# Antibody variants against a head-tail adaptor protein

The target was the head-tail adaptor protein from Micrococcales: MSWDEFFYPHSVSIRNAQPAGGMGTGYGTARTVMAEVKDEQRLVRNSAGSEVVSSSSVTVPISEHVPVGSLVTVWPGTARQREAEVLAVGANENGVDDLDSFLVLSLK

The starting antibody Fv, numbered sequentially along its heavy (HC) and light (LC) chains, was: VH: QVQLVQSGAEVKKPGASVKVSCKASGYTFTNYPMHWVRQAPGQGLEWMGRIKPDDGSTKYAPRLQDRVTMTRDTSTSTVYMELSSLRSEDTAVYYCARGDPYSFDYWGQGTTVTVSS VL: DVVMTQSPLSLPVTLGQPASISCKSSQSLLQDKGKNKLNWFQQRPGQSPRRLIYEASNRASGVPDRFSGSGSGTDFTLKISRVEAEDVGVYYCMQTFKEETTFGQGTRLEIK

A model of the two together, with the target as the first chain:
Amino acid sequence: MSWDEFFYPHSVSIRNAQPAGGMGTGYGTARTVMAEVKDEQRLVRNSAGSEVVSSSSVTVPISEHVPVGSLVTVWPGTARQREAEVLAVGANENGVDDLDSFLVLSLK
Amino acid sequence: QVQLVQSGAEVKKPGASVKVSCKASGYTFTNYPMHWVRQAPGQGLEWMGRIKPDDGSTKYAPRLQDRVTMTRDTSTSTVYMELSSLRSEDTAVYYCARGDPYSFDYWGQGTTVTVSS
Amino acid sequence: DVVMTQSPLSLPVTLGQPASISCKSSQSLLQDKGKNKLNWFQQRPGQSPRRLIYEASNRASGVPDRFSGSGSGTDFTLKISRVEAEDVGVYYCMQTFKEETTFGQGTRLEIK
């Protein structure tokens, strides 16, 4: 087991939200990202300022770019597999530099 | 700001056990694993193992796995390392260190454990 | 086990002069995504270790730019472009390619 597998032990599939010229939300090509998935319910505030329930959080490397509205498939190939919309994206910052930061995706 | 504050120095006899604490502050305790690294006098660094504070899962260095136990208390954001059946070669400074995806980004101040007859 | 070997083990340097420390691993530390899982730590006298370099060449926050890391695979180097009095201490390389992390023996840097 590598050091990276320890921190990102799970595999998710992500399709980035894209503008779709007046036809709603489009999606990019699915890609596999190594991540940490936690299934826990939380209230999060979306980009419109509304409180919504998030059922899972997905932690990915800070270098990933995942817009709000993107689709994430968690637990692929298992009975728990589900695809969910990204409701909010947050950086985990502790008042220190970018080295300690990662992205947390709050899923519907 | 991130701080790791360890318990004070210990003097023990061979065959005893020692339990060192490491209290974390300034970050979300359950998002980062905590490691223990020791340094015998005049020697280099030896990784002992780590604990994931969210579920309590552990991984120990094979050389120490029969004698080391790591636990945590999420309500106080504290990790504990207990080493049993102490020998004179266990005399060392014991450090807790926070793991990030790359390596150890923050270290405790160290706890001196002296094992003597 | 991944064995990390440093040289020299003792490095006396004149203030203001460059210093170079070698670290060799018993196996490649290069991951599939092109990242070398090699780190450098500094331990000043009487202090805890401090991270200097991660992934072979990236400086940690707050580390002066006179410190640089290079290398790939099994051979890595830490350089200090101009040694200052505060640089006295022991320098360790450390691999995070495997979960069972291991350190080099340390290189003691002294001002002569």

All structures and changes in binding were predictions, not measurements.

## Round 1

The edits were P to I at HC position 101, F to Y at LC position 97 and E to S at LC position 99. The variant was predicted to bind more weakly than the starting design, which remained the reference.

HC P101 and LC F97 had only grazed the target around W3, while LC E99 had shared a backbone hydrogen bond with target M1. The variant could not be placed reliably, leaving the cause unclear.

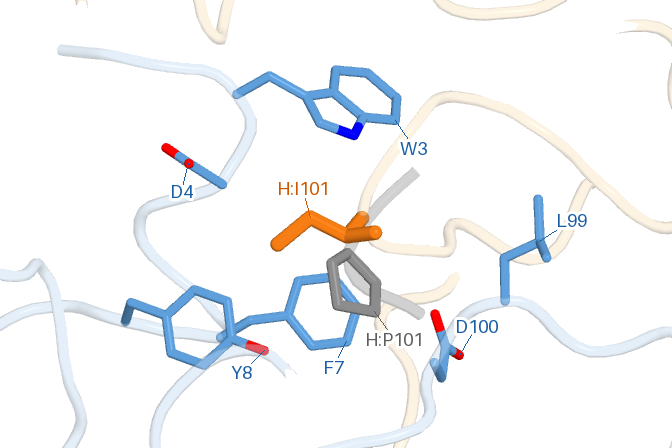
P to I at HC position 101 (old side chain gray, new orange), with target W3, D4, F7 and Y8 in blue. Throughout, dashed lines are the polar contacts of just the one model drawn; only those that persist from model to model count as bonds in the text.

## Round 2

Predicted binding also weakened with N to Q at HC position 31, R to K at HC position 98 and T to V at LC position 96.

HC N31 had hydrogen-bonded to target K38, HC R98 had brushed target N94, and LC T96 had rested against target W3. Even conservative edits alter reach or polarity, but the new contacts were too uncertain to interpret.

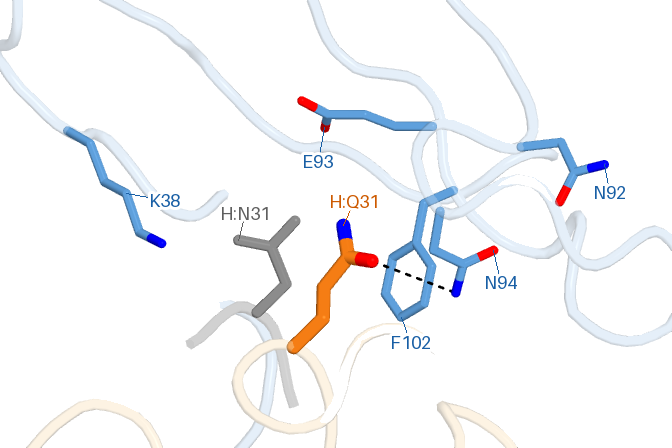
N to Q at HC position 31, with target K38, N92 and F102.

## Round 3

Combining K to Y at HC position 52, P to F at HC position 101 and E to I at LC position 99 gave weaker predicted binding.

HC K52 had lain against target F6, and LC E99 against target M1. No dependable pose emerged. Both replacements of HC P101 had now accompanied a loss, so proline's rigidity may have helped shape its loop.

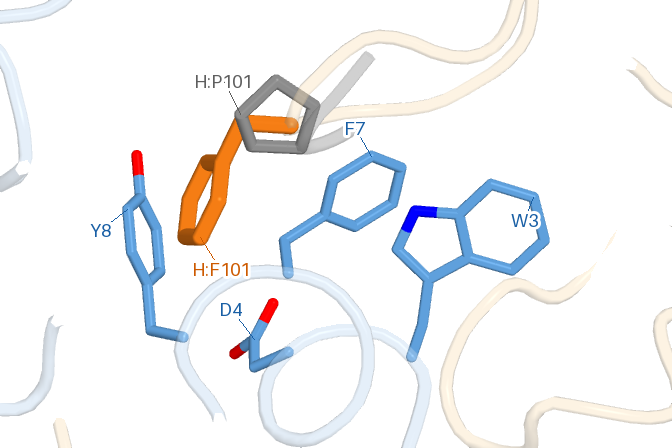
P to F at HC position 101, laid onto the reference pose, with target W3, D4, F7 and Y8.

## Round 4

With G to A at HC position 99, D to Y at HC position 105 and Q to N at LC position 31, the design was predicted to bind more tightly and became the reference.

HC A99 met target W3, where glycine had only skimmed target F7. HC Y105 reached target V96, where aspartate had lacked a steady partner. LC N31 kept the hydrogen bond to target D4, and LC F97 gained a backbone hydrogen bond with target W3. Added nonpolar packing plausibly helped, though no edit was tested alone.

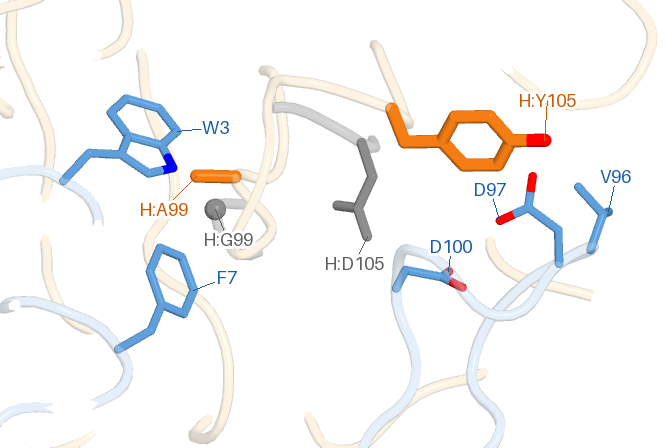
D to Y at HC position 105 and G to A at HC position 99, with target W3, F7 and V96.

## Round 5

The edits P to G at HC position 33, S to I at LC position 61 and E to P at LC position 99 weakened predicted binding sharply.

The old residues had touched target F6 and F7, D97, and M1, respectively. Their replacements could not be located confidently. Glycine may have sacrificed packing, while proline, lacking an amide hydrogen, may have disrupted the backbone bond to M1.

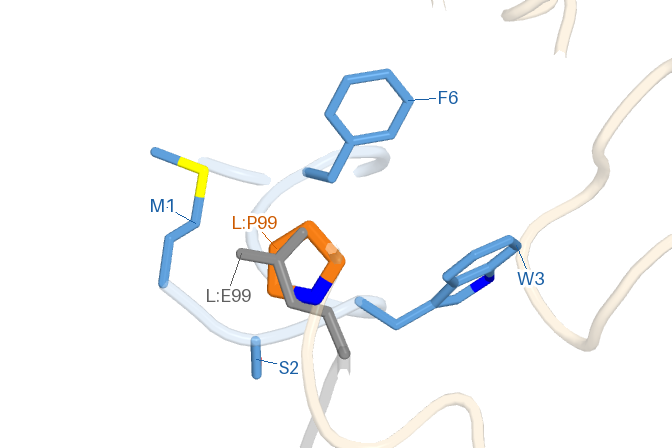
E to P at LC position 99, with target M1, S2, W3 and F6.

## Round 6

A variant with P to Y at HC position 33, K to L at HC position 52 and K to S at LC position 98 was predicted to bind far more weakly.

HC P33 and HC K52 had both pressed against target F6, whereas LC K98 had made only glancing contact. Tyrosine may have been too large for proline's place, although no trustworthy pose showed this.

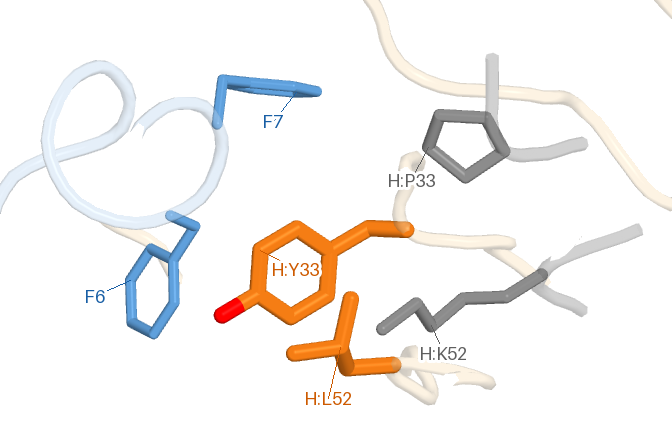
P to Y at HC position 33 and K to L at HC position 52, with target F6 and F7.

## Round 7

Next came Y to V at HC position 32, D to F at HC position 100 and E to W at LC position 99. Predicted binding weakened.

HC Y32 had hydrogen-bonded to target N94 and D100 while leaning on target F102. HC D100 and LC E99 had bonded to target W3 and M1, respectively. The new arrangement was uncertain, but losing tyrosine's ring and hydroxyl was a plausible cost.

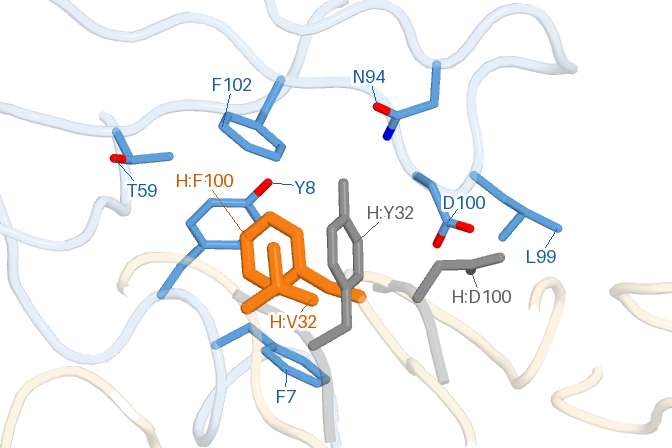
D to F at HC position 100 and Y to V at HC position 32, with target N94, D100 and F102.

## Round 8

Together, N to L at HC position 31, H to Y at HC position 35 and Y to N at HC position 106 tightened predicted binding, making this variant the reference.

HC L31 and HC Y35 kept their predecessors' contacts with target F102 and W3, respectively, while HC N106 gave up a hydrogen bond to target D100. Leucine's hydrocarbon and tyrosine's larger ring may have suited those aromatic partners enough to compensate.

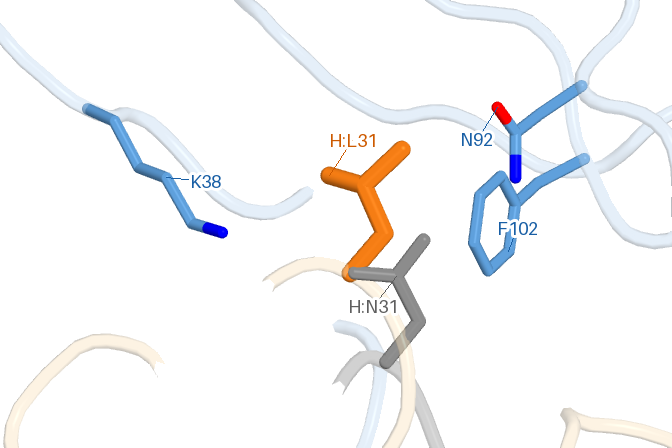
N to L at HC position 31, with target K38, N92 and F102.

## Round 9

After Y to N at HC position 32, D to Q at HC position 54 and E to I at LC position 99, the design was predicted to bind more weakly.

HC N32 scarcely reached target F102 and lost tyrosine's hydrogen bonds to target N92, E93 and S101. Neutral HC Q54 removed a like charge near target E36 but also the salt bridge to target K38. LC I99 retained the backbone bond to target M1, making the HC edits the likelier cause.

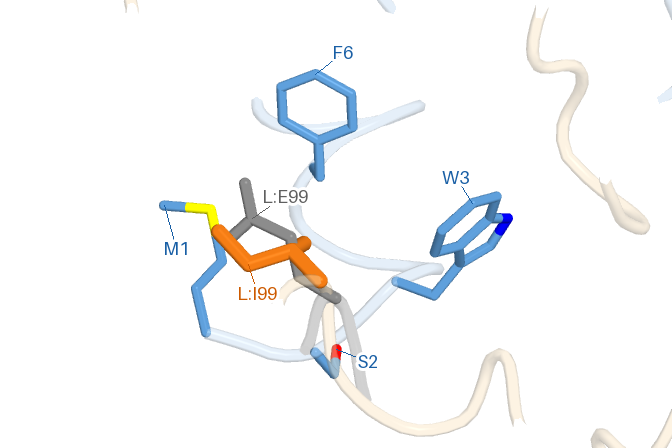
E to I at LC position 99, with target M1 and F6.

## Round 10

This round combined K to L at HC position 52, Y to S at HC position 105 and N to D at LC position 31. Predicted binding was much weaker.

The pose shifted. HC L52 still touched target F6 but lost the salt bridge to target E36, and HC S105 let go of target N94 and V96. LC D31 replaced a hydrogen bond to target D4 with a neighboring negative charge, probably causing repulsion.

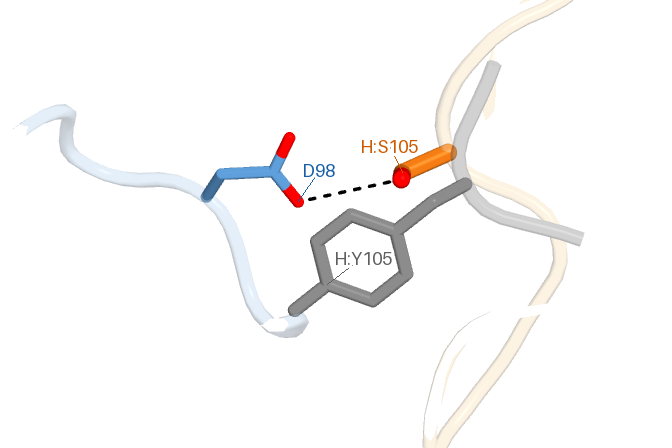
Y to S at HC position 105, with the old binder laid onto the new pose and target D98 drawn.

## Round 11

The edits L to H at HC position 31, Y to F at HC position 35 and A to Y at HC position 99 produced a large drop in predicted binding.

HC L31 had contacted target F102, and HC Y35 and HC A99 had both sat against target W3. Tyrosine in alanine's place may have crowded W3, though the complex could not be modelled convincingly.

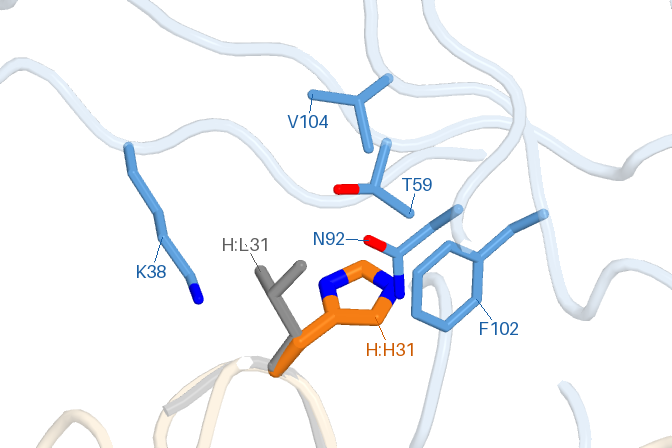
L to H at HC position 31, laid onto the reference pose, with target K38, F102 and V104.

## Round 12

With D to I at HC position 100, K to H at LC position 37 and K to F at LC position 98, the antibody was predicted to bind far more weakly.

HC I100 exchanged hydrogen bonds to target W3 and S101 for packing against target L99 and D100. LC H37, shorter and mostly neutral, lost the salt bridge to target D4. New contacts, including a backbone hydrogen bond between LC F98 and target W3, apparently did not compensate.

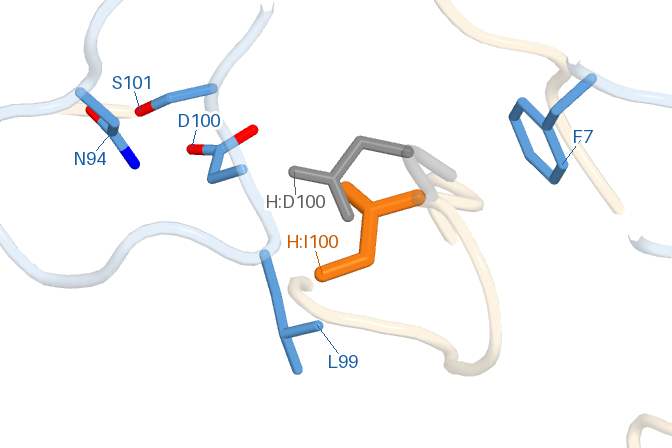
D to I at HC position 100, with target L99, D100 and S101.

## Round 13

Making Y to D at HC position 105, N to Y at HC position 106 and T to P at LC position 101 gave tighter predicted binding and a new reference.

LC P101 settled against target W3, which threonine had only brushed. Both HC edits restored starting residues: HC D105 surrendered contacts with target N94 and V96, and HC Y106 found no steady partner. Closer packing around W3 was a plausible explanation, but proline's effect was not isolated.

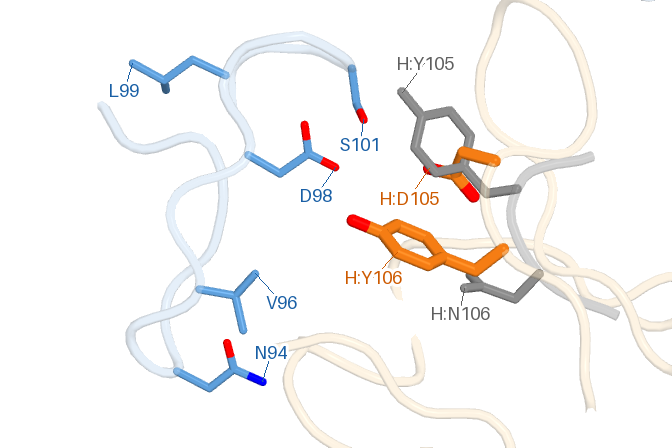
Y to D at HC position 105 and N to Y at HC position 106, with target N94, V96 and S101.

## Round 14

The edits were Y to V at HC position 32, D to E at HC position 54 and D to L at HC position 105. Predicted binding fell steeply.

HC V32 still touched target F102 but lost its hydrogen bond and packing with target S101. HC E54 preserved the salt bridge to target K38, and HC L105 gained contact with target D98. Removing tyrosine probably contributed, though the contacts did not fully explain so large a loss.

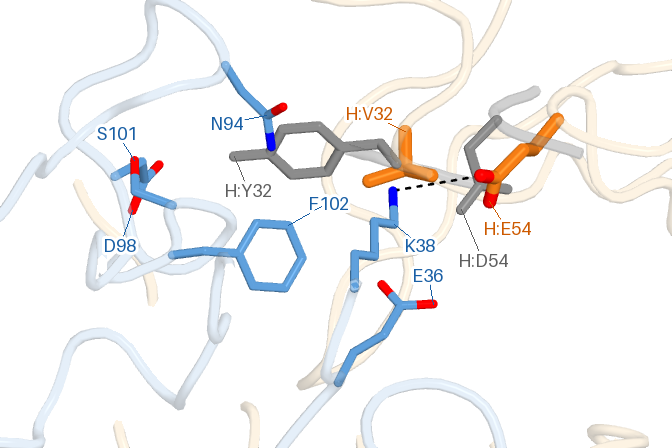
D to E at HC position 54 and Y to V at HC position 32, with target E36, K38, S101 and F102.

## Round 15

A design carrying A to N at HC position 99, T to W at LC position 96 and E to Y at LC position 99 was predicted to bind much more weakly.

HC A99 and LC T96 had both bordered target W3, and LC E99 had touched target M1 and F6. Larger side chains may have left W3 too little room, but no reliable pose was available to check.

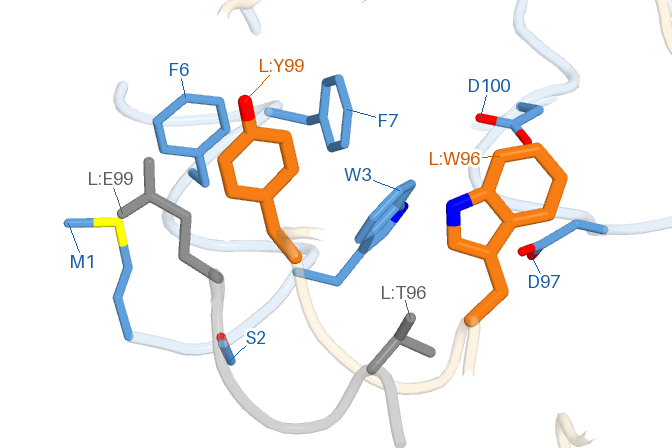
E to Y at LC position 99 and T to W at LC position 96, with target M1, W3 and F6.

## What the predictions favored

The round 13 design ranked best and was predicted to bind far more tightly than the start, with moderate confidence in its interface. It carried HC L31, HC Y35, HC A99, LC N31 and LC P101.

Its sequence was: VH: QVQLVQSGAEVKKPGASVKVSCKASGYTFTLYPMYWVRQAPGQGLEWMGRIKPDDGSTKYAPRLQDRVTMTRDTSTSTVYMELSSLRSEDTAVYYCARADPYSFDYWGQGTTVTVSS VL: DVVMTQSPLSLPVTLGQPASISCKSSQSLLNDKGKNKLNWFQQRPGQSPRRLIYEASNRASGVPDRFSGSGSGTDFTLKISRVEAEDVGVYYCMQTFKEEPTFGQGTRLEIK

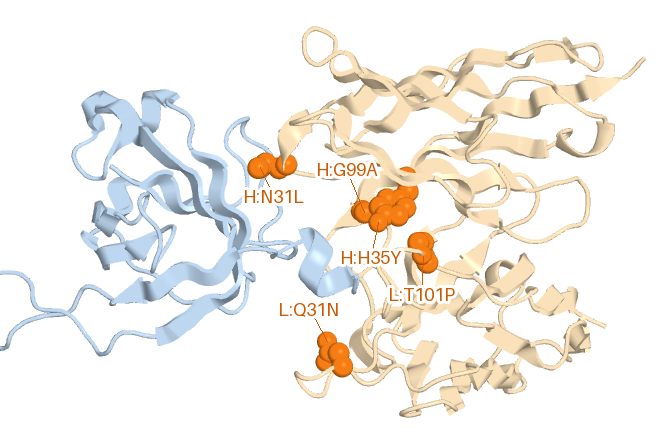
The final complex, with the target pale blue, the binder pale orange and side chains differing from the start as orange spheres.

Because edits came in groups, preferences at single positions remained inferences. The predictions favored enclosing target W3 with aromatic HC Y35 and F104 and compact HC A99, LC T96 and LC P101. Prolines at HC positions 33 and 101 suited the target's aromatic stretch from F6 to Y8. Target F102 was best served by nonpolar HC L31 and by HC Y32, which also hydrogen-bonded to target S101.

Among polar contacts, the predictions favored a neutral amide at LC position 31 and lysine at LC position 37 for target D4, HC K52 for target E36, and HC D54 for target K38. They also favored keeping HC D100 and LC E99, with their backbone hydrogen bonds to target W3 and M1. They argued against bulk at the compact positions around W3, replacing HC Y32 or either HC proline, removing salt bridges, and adding negative charge beside target D4.